Reshaping a minibinder against an Aureispira DUF7793 protein

The target is a DUF7793 domain-containing protein from Aureispira, possibly just one domain of it. Its site is mostly helical, mixing hydrophobic side chains with polar and positively charged ones.

Target sequence: MNIDYHTKEFTYTLRPNDIIEIKTHKNFDGNFKLEEVEENLRILDTLINCKPRCLILYFPDKYVNKNILKKYSSPPEHVVARAFLTQSFASKLIGNLYLTLINRFVKDEVPSKIFSKENEAVQWLETELSKKKKTL

Starting 75-residue minibinder: NLVELTPEQKREARKALREFVPAMEIDDFFEFADYFAEDFARKVREHPEDYSPEDRAMFAFAIDYFARAKAELQQ

Predicted complex (target, then binder):
């Protein structure tokens, strides 16, 4: 059963396979706001519900202010892996720049990887989730 | 394997970098440019299977772009 939540900036979808998809709204203007960060993170924590989850995300088309990026860089508790979807060669390049920026802020990394195809991202996330469940 | 980006890929990459890089504060850019090269080297060393020859060519293109941009900003 899919569970959907909305904030002013994002739509969150919890899929049956413990993957949370995070997308900006169709008409989002590209300007993330610092005052929205707490609510966006709170909604995500609600969907995680203290269970192992993986994330599917999309990189912004525009440069995001460093202070906002810093607040979103650390994975929430219980997140096992993050897949970032990109639709073009140029957006893949920009996505890798974002990952480099994120790595500067994060102490405890989770596996994070860029994909151009959703099916490959889902398969990889399921593998990473399975690895985590098999830790002895 | 050595792979060259196509002229179209180079044009797309250059356009994207021109829009992305000036949005960074200049002090952040200098630090980022150096860190990006180190971060890429680490990623390829630790996870070579994740970075195709095309991906590596893309990174090399960006590293060269940053080096030239630094030189133009007077270092």
């Amino acid at each position: 059963m899919n569970i959907d939540y909305h904030t002013k900036e994002f739509t969150y979808t919890l899929r049956p396979n413990d993957i949370i998809e995070i997308k900006t709204h169709k008409n989002f203007d590209g300007n993330f706001k610092l005052e929205e960060v707490e609510e966006n993170l709170r909604i995500l924590d609600t969907l995680i519900n203290c269970k192992p989850r993986c994330l599917i995300l999309y990189f912004p088309d525009k440069y995001v202010n460093k202070n906002i990026l810093k607040k979103y860089s650390s994975p929430p508790e219980h997140v096992v892996a993050r897949a970032f979807l990109t639709q073009s060669f140029a957006s893949k390049l920009i996505g890798n720049l974002y990952l480099t920026l994120i790595n500067r802020f994060v102490k405890d990394e989770v596996p994070s990887k860029i994909f151009s195809k959703e099916n490959e991202a889902v398969q990889w996330l399921e593998t990473e989730l399975s690895k985590k469940k098999k830790t002895l | 394997n050595l792979v060259e980006l196509t002229p179209e890929q180079k044009r797309e990459a250059r356009k994207a970098l021109r829009e992305f890089v000036p949005a960074m504060e200049i002090d952040d850019f200098f630090e980022f440019a150096d860190y990006f090269a180190e971060d890429f080297a680490r990623k390829v060393r630790e996870h070579p299977e994740d970075y195709s020859p095309e991906d590596r060519a893309m990174f090399a293109f960006a590293i060269d772009y940053f080096a030239r941009a630094k030189a133009e900003l007077q270092q």

The binder's first helix lies against target Y63, F89, L93 and I94. Its second covers target L97, T100 and R104, and its third reaches target K92 and N96. All structures and binding changes here come from computer prediction, not laboratory measurement. Each variant makes several swaps in the binder and is compared with the reference, the best design so far.

The first variant carries A16I, A23S and F32Y, and predicted binding improves. On helix 1, A16 touched only target I94, while the larger isoleucine also reaches A90 and L93. Position 23 trades target Y63 for a backbone hydrogen bond to K66. On helix 2, Y32 adds a hydrogen bond to the backbone of target L97 and contact with F105. Any of these could help, and all three swaps enter the reference.

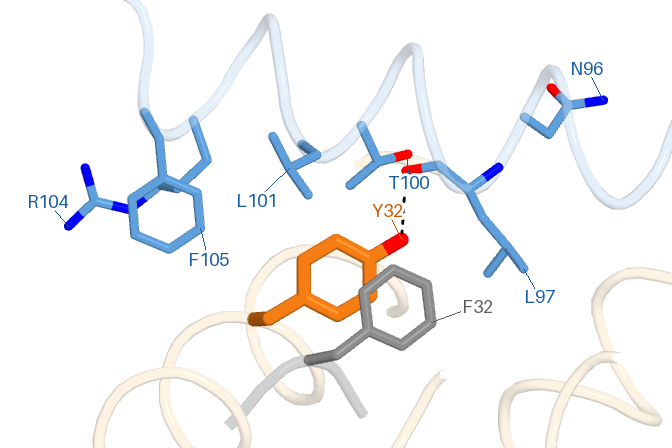
F32Y near target L97, T100, L101 and F105, with the old side chain gray, the new one orange and target residues blue. In every panel, a dashed line is a polar contact in that particular model; the discussion ignores those that don't recur across predictions.

With E12Q, F20L and F30I, modelled binding comes out about equal to the reference, which stays. Binder F20 rested against target Y63 and L97, whereas leucine only grazes L97, a loss that seems tolerable here. Positions 12 and 30 make little or no contact either way.

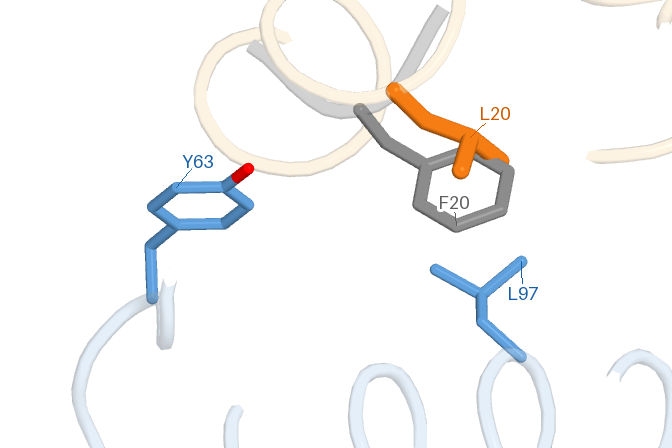
F20L beside target Y63 and L97.

Together, I16L, D55A and M58Q bring a large predicted loss. No reliable bound structure emerges. On helix 3, D55 had formed a salt bridge with target K92, and M58 lay against target F89, K92 and L93. Removing the charge and making its neighbor polar may undermine that patch.

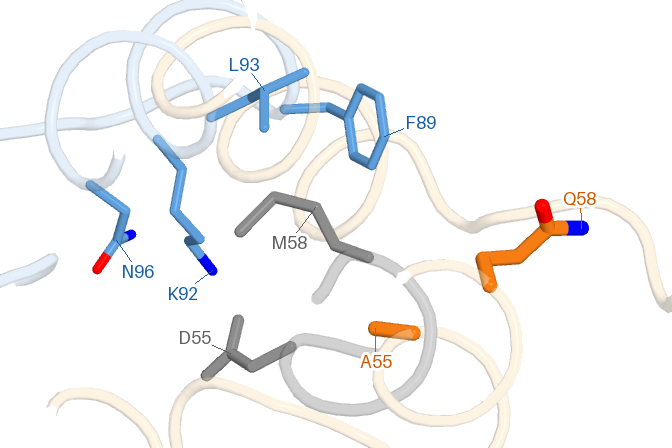
M58Q and D55A overlaid on the reference pose, near target F89, K92 and L93.

Think of I16F, F36Y and A62F as a large downgrade to expected binding. Yet F16 adds target Y63, Y36 trades target L97 for a hydrogen bond to N96, and F62 settles against target L93 and L97. These contacts don't explain the result, though the extra bulk might strain the fit.

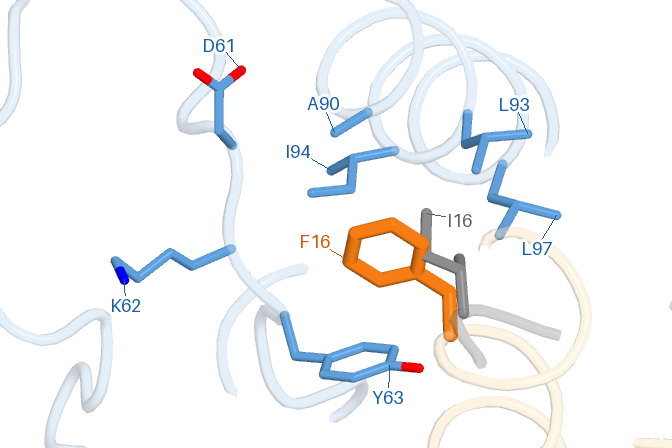
I16F among target Y63, A90, L93 and I94.

In silico, L5N, Q9I, S23E and D28W should lower affinity sharply. Loop position 5 lets go of target F89, and position 23 loses its hydrogen bond to target K66. Binder I9 keeps target F89 and W28 leans on target F105, apparently without making up the difference.

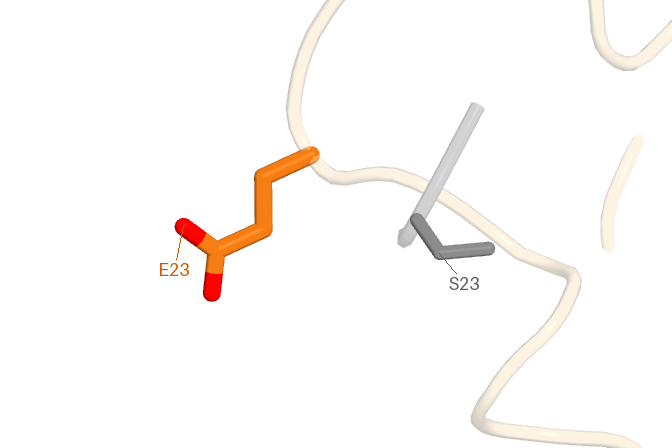
S23E, with the old binder overlaid on the new pose and no target residue close enough to draw.

Predicted binding for I16A, S23H, E25L and F36M is about level with the reference, so none is kept. Position 16 shrinks back to touching only target I94, but binder L17 picks up target L93 and binder F20 picks up target I94 and Y98, perhaps compensating. H23 meets target Y63, M36 preserves the phenylalanine's contacts, and L25 stays off the interface.

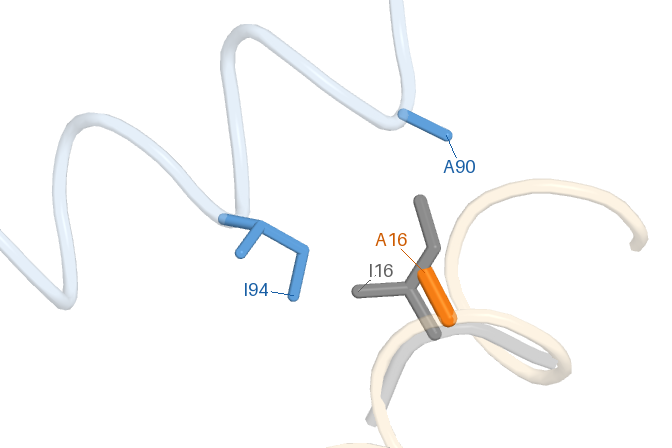
I16A near target A90 and I94, with the old binder overlaid on the new pose.

After L5F, I16E and Y32I, computed binding is greatly reduced. The complex cannot be placed with confidence. One suspect is E16, which would put a charge against nonpolar target A90, L93 and I94, where shedding water is costly.

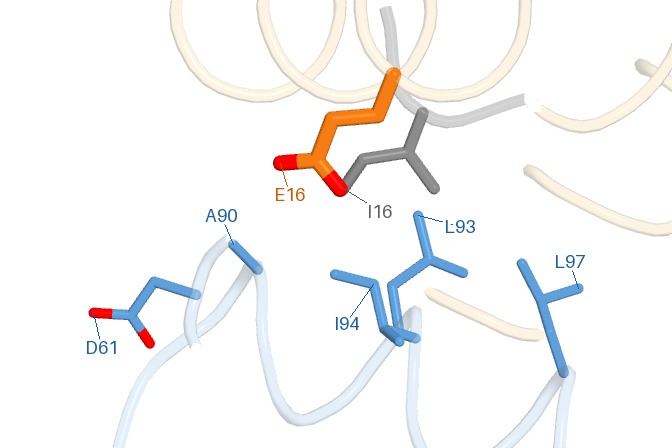
I16E overlaid on the reference pose, near target A90, L93 and I94.

With E31D, Y32I and F36L, predicted binding comes out about the same, and the reference stands. Binder D31 retains the salt bridge to target R104. I32 loses the tyrosine's hydrogen bond but still touches target L101 and F105, while L36 gives up target L97. New links from binder D28 to target K70 and binder D39 to target T100 may offset this.

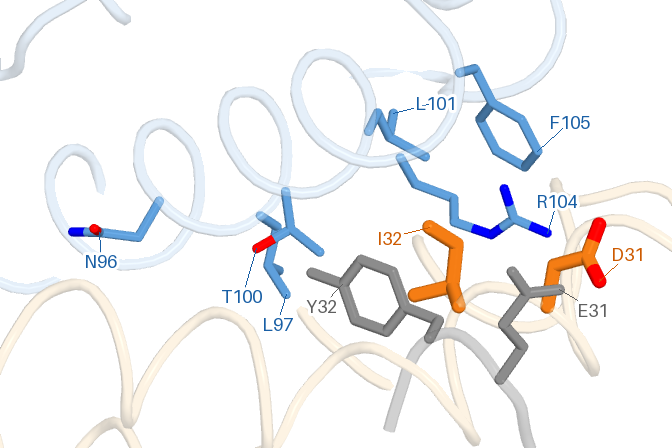
Y32I and E31D near target T100, L101, R104 and F105.

For D28M, E31D and F36W, the modelled consequence is a loss of binding. Binder D31 keeps its salt bridge but no longer nestles against target R104 and F105, and M28 only brushes target K66. W36 gains target L101 and a hydrogen bond to the L97 backbone, so the contacts give no clear cause.

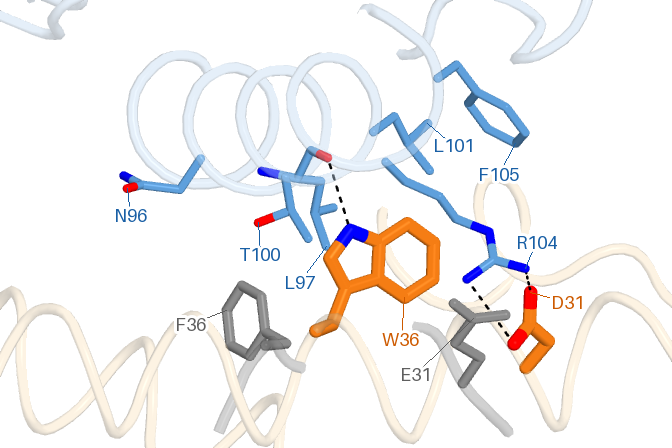
F36W and E31D near target L97, L101 and R104.

Consider F20M, E31W and M58I a steep downgrade in predicted binding. Positions 20 and 58 keep their partners. Tryptophan at 31, however, cannot form the salt bridge to target R104, and neighboring binder Y35 loses target T100 and R104. Disruption there is a plausible cause, even though binder D28 takes over the charge pairing.

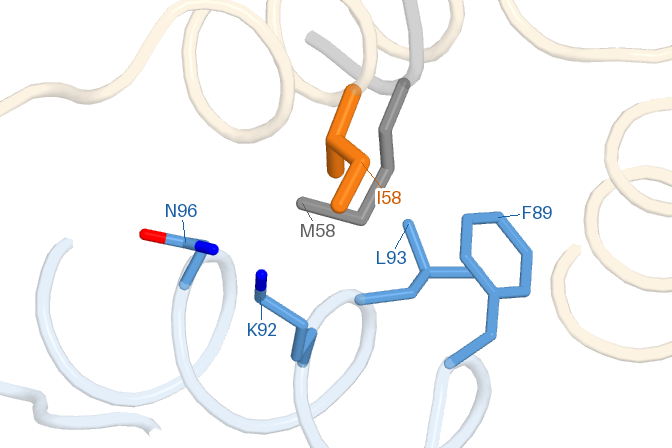
M58I against target F89, K92 and L93.

By calculation, Q9S, E19Y, S23D and K43H should lower affinity. Binder D23 forms a salt bridge with target K66, but position 19 leaves target Y63, and binder E31 loses its bridge to target R104. Contacts at 9 and 43 change little. The new charge pair may not repay those losses.

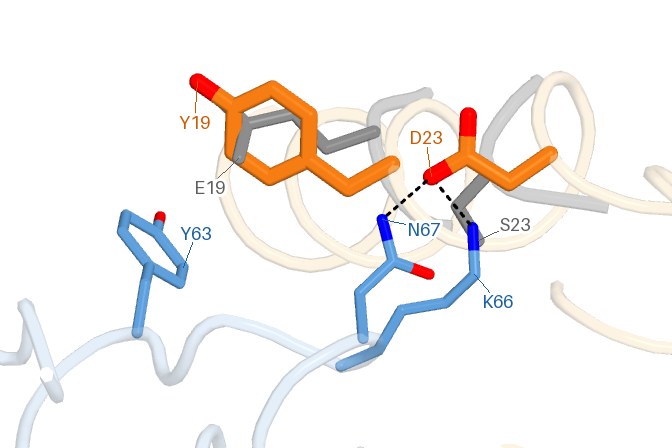
S23D and E19Y near target Y63, K66 and N67.

Expected binding for A13L, L17E, E19P and Y32K is far below the reference. There is no trustworthy structure to inspect. Binder L17 and Y32 both touched target L97, so charges there probably suit the surface poorly, and proline may distort helix 1.

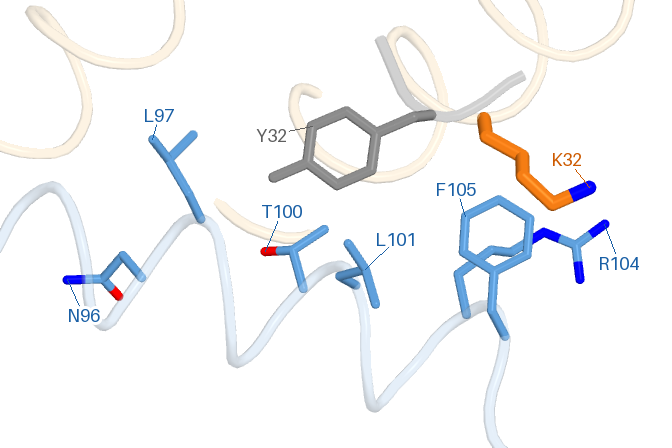
Y32K overlaid on the reference pose, near target L97, L101 and F105.

After E12Q, M24F, I26T and I63V, predicted binding improves. Loop residue M24 only skimmed the target, whereas phenylalanine lies against target K66 and L101, plausibly extending the hydrophobic interface. Q12 closes on target F89, while binder T26 and V63 make no lasting contact. Binder F36 gains target L101, and binder D39 hydrogen-bonds to target T100, although Y32 loses its own hydrogen bond. All four swaps join the reference, their separate contributions unknown.

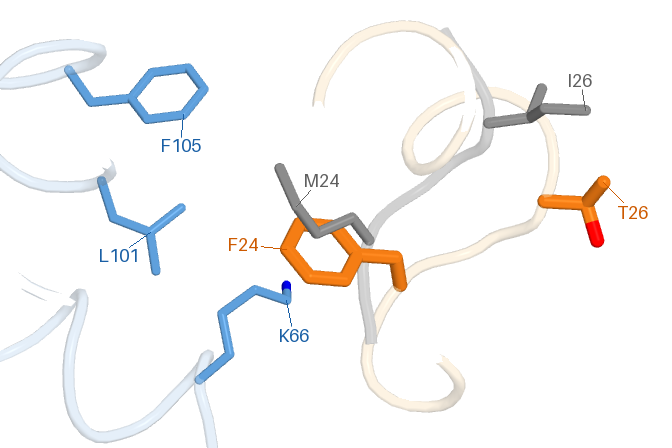
M24F and I26T, with target K66, L101 and F105.

With L2P, E25D and F59V, computed binding comes out about equal to this new reference, which is retained. Loop positions 2 and 25 remain off the interface. Valine at 59 hardly reaches target N96, where phenylalanine rested, suggesting that this contact is dispensable.

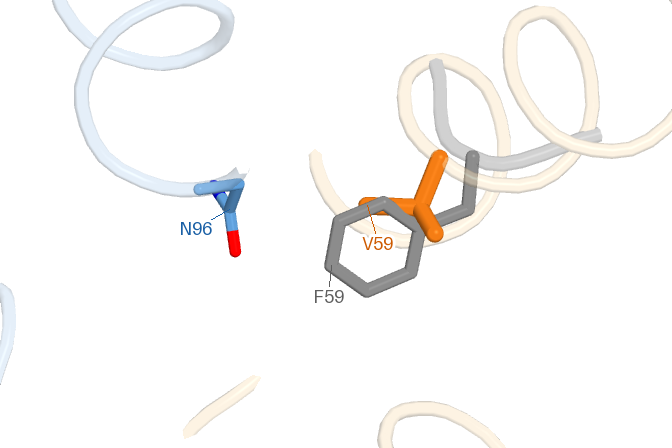
F59V beside target N96.

Combining I16A, E31D, Y32L and Y35F yields a predicted loss. Alanine gives up target A90 and L93, and this time the shorter aspartate makes no salt bridge with target R104. Binder L32 and F35 keep the tyrosines' partners, which points tentatively toward positions 16 and 31, although both of those swaps were tolerated in other company.

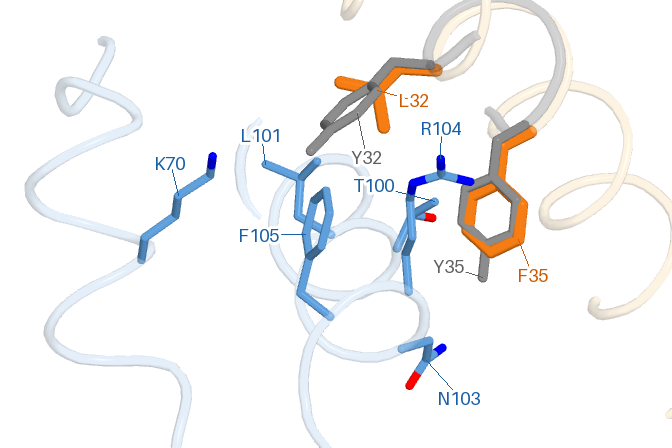
Y32L and Y35F near target T100, L101, R104 and F105.

Think of I16V, E31L, Y32R and F40I as a major downgrade to modelled binding. Valine loses target A90, leucine removes the salt bridge to target R104, and I40 nearly loses target N96. Binder R32 also sits close to target K70, where the like charges probably repel.

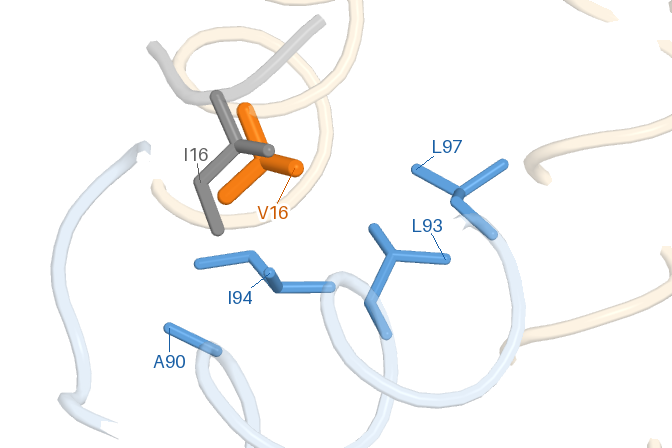
I16V near target A90, L93 and I94.

The best design overall carries A16I, A23S and F32Y together with E12Q, M24F, I26T and I63V. It is predicted to bind better than the start, with a confidently modelled interface.

Final sequence: NLVELTPEQKRQARKILREFVPSFETDDFFEYADYFAEDFARKVREHPEDYSPEDRAMFAFAVDYFARAKAELQQ

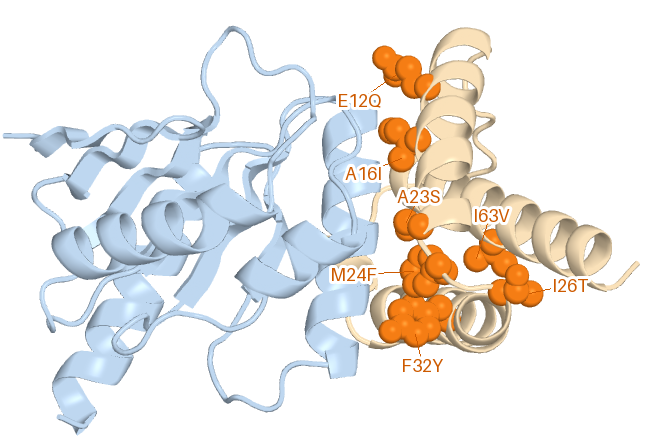
The final complex, with the target pale blue, the binder pale orange and side chains that differ from the start as orange spheres.

Since no swap was tested alone, the lessons are inferences. The predictions favor a hydrophobic center: binder I16 against target A90, L93 and I94, binder M58 against target F89 and L93, and aromatics at 20, 24, 32 and 36 around target L97 and L101. Nonaromatic hydrophobic residues can serve at 20, 32 and 36 in some combinations. Around that center, they favor acids facing the target's positive charges, with binder E31, D50 and D55 pairing with target R104, K113 and K92 respectively.

They disfavor combinations that put charges at 16, 17 or 32, remove the acid at 31 or 55, place proline within helix 1, or enlarge the ring at 36. Extra contacts alone are a poor guide to better predicted binding.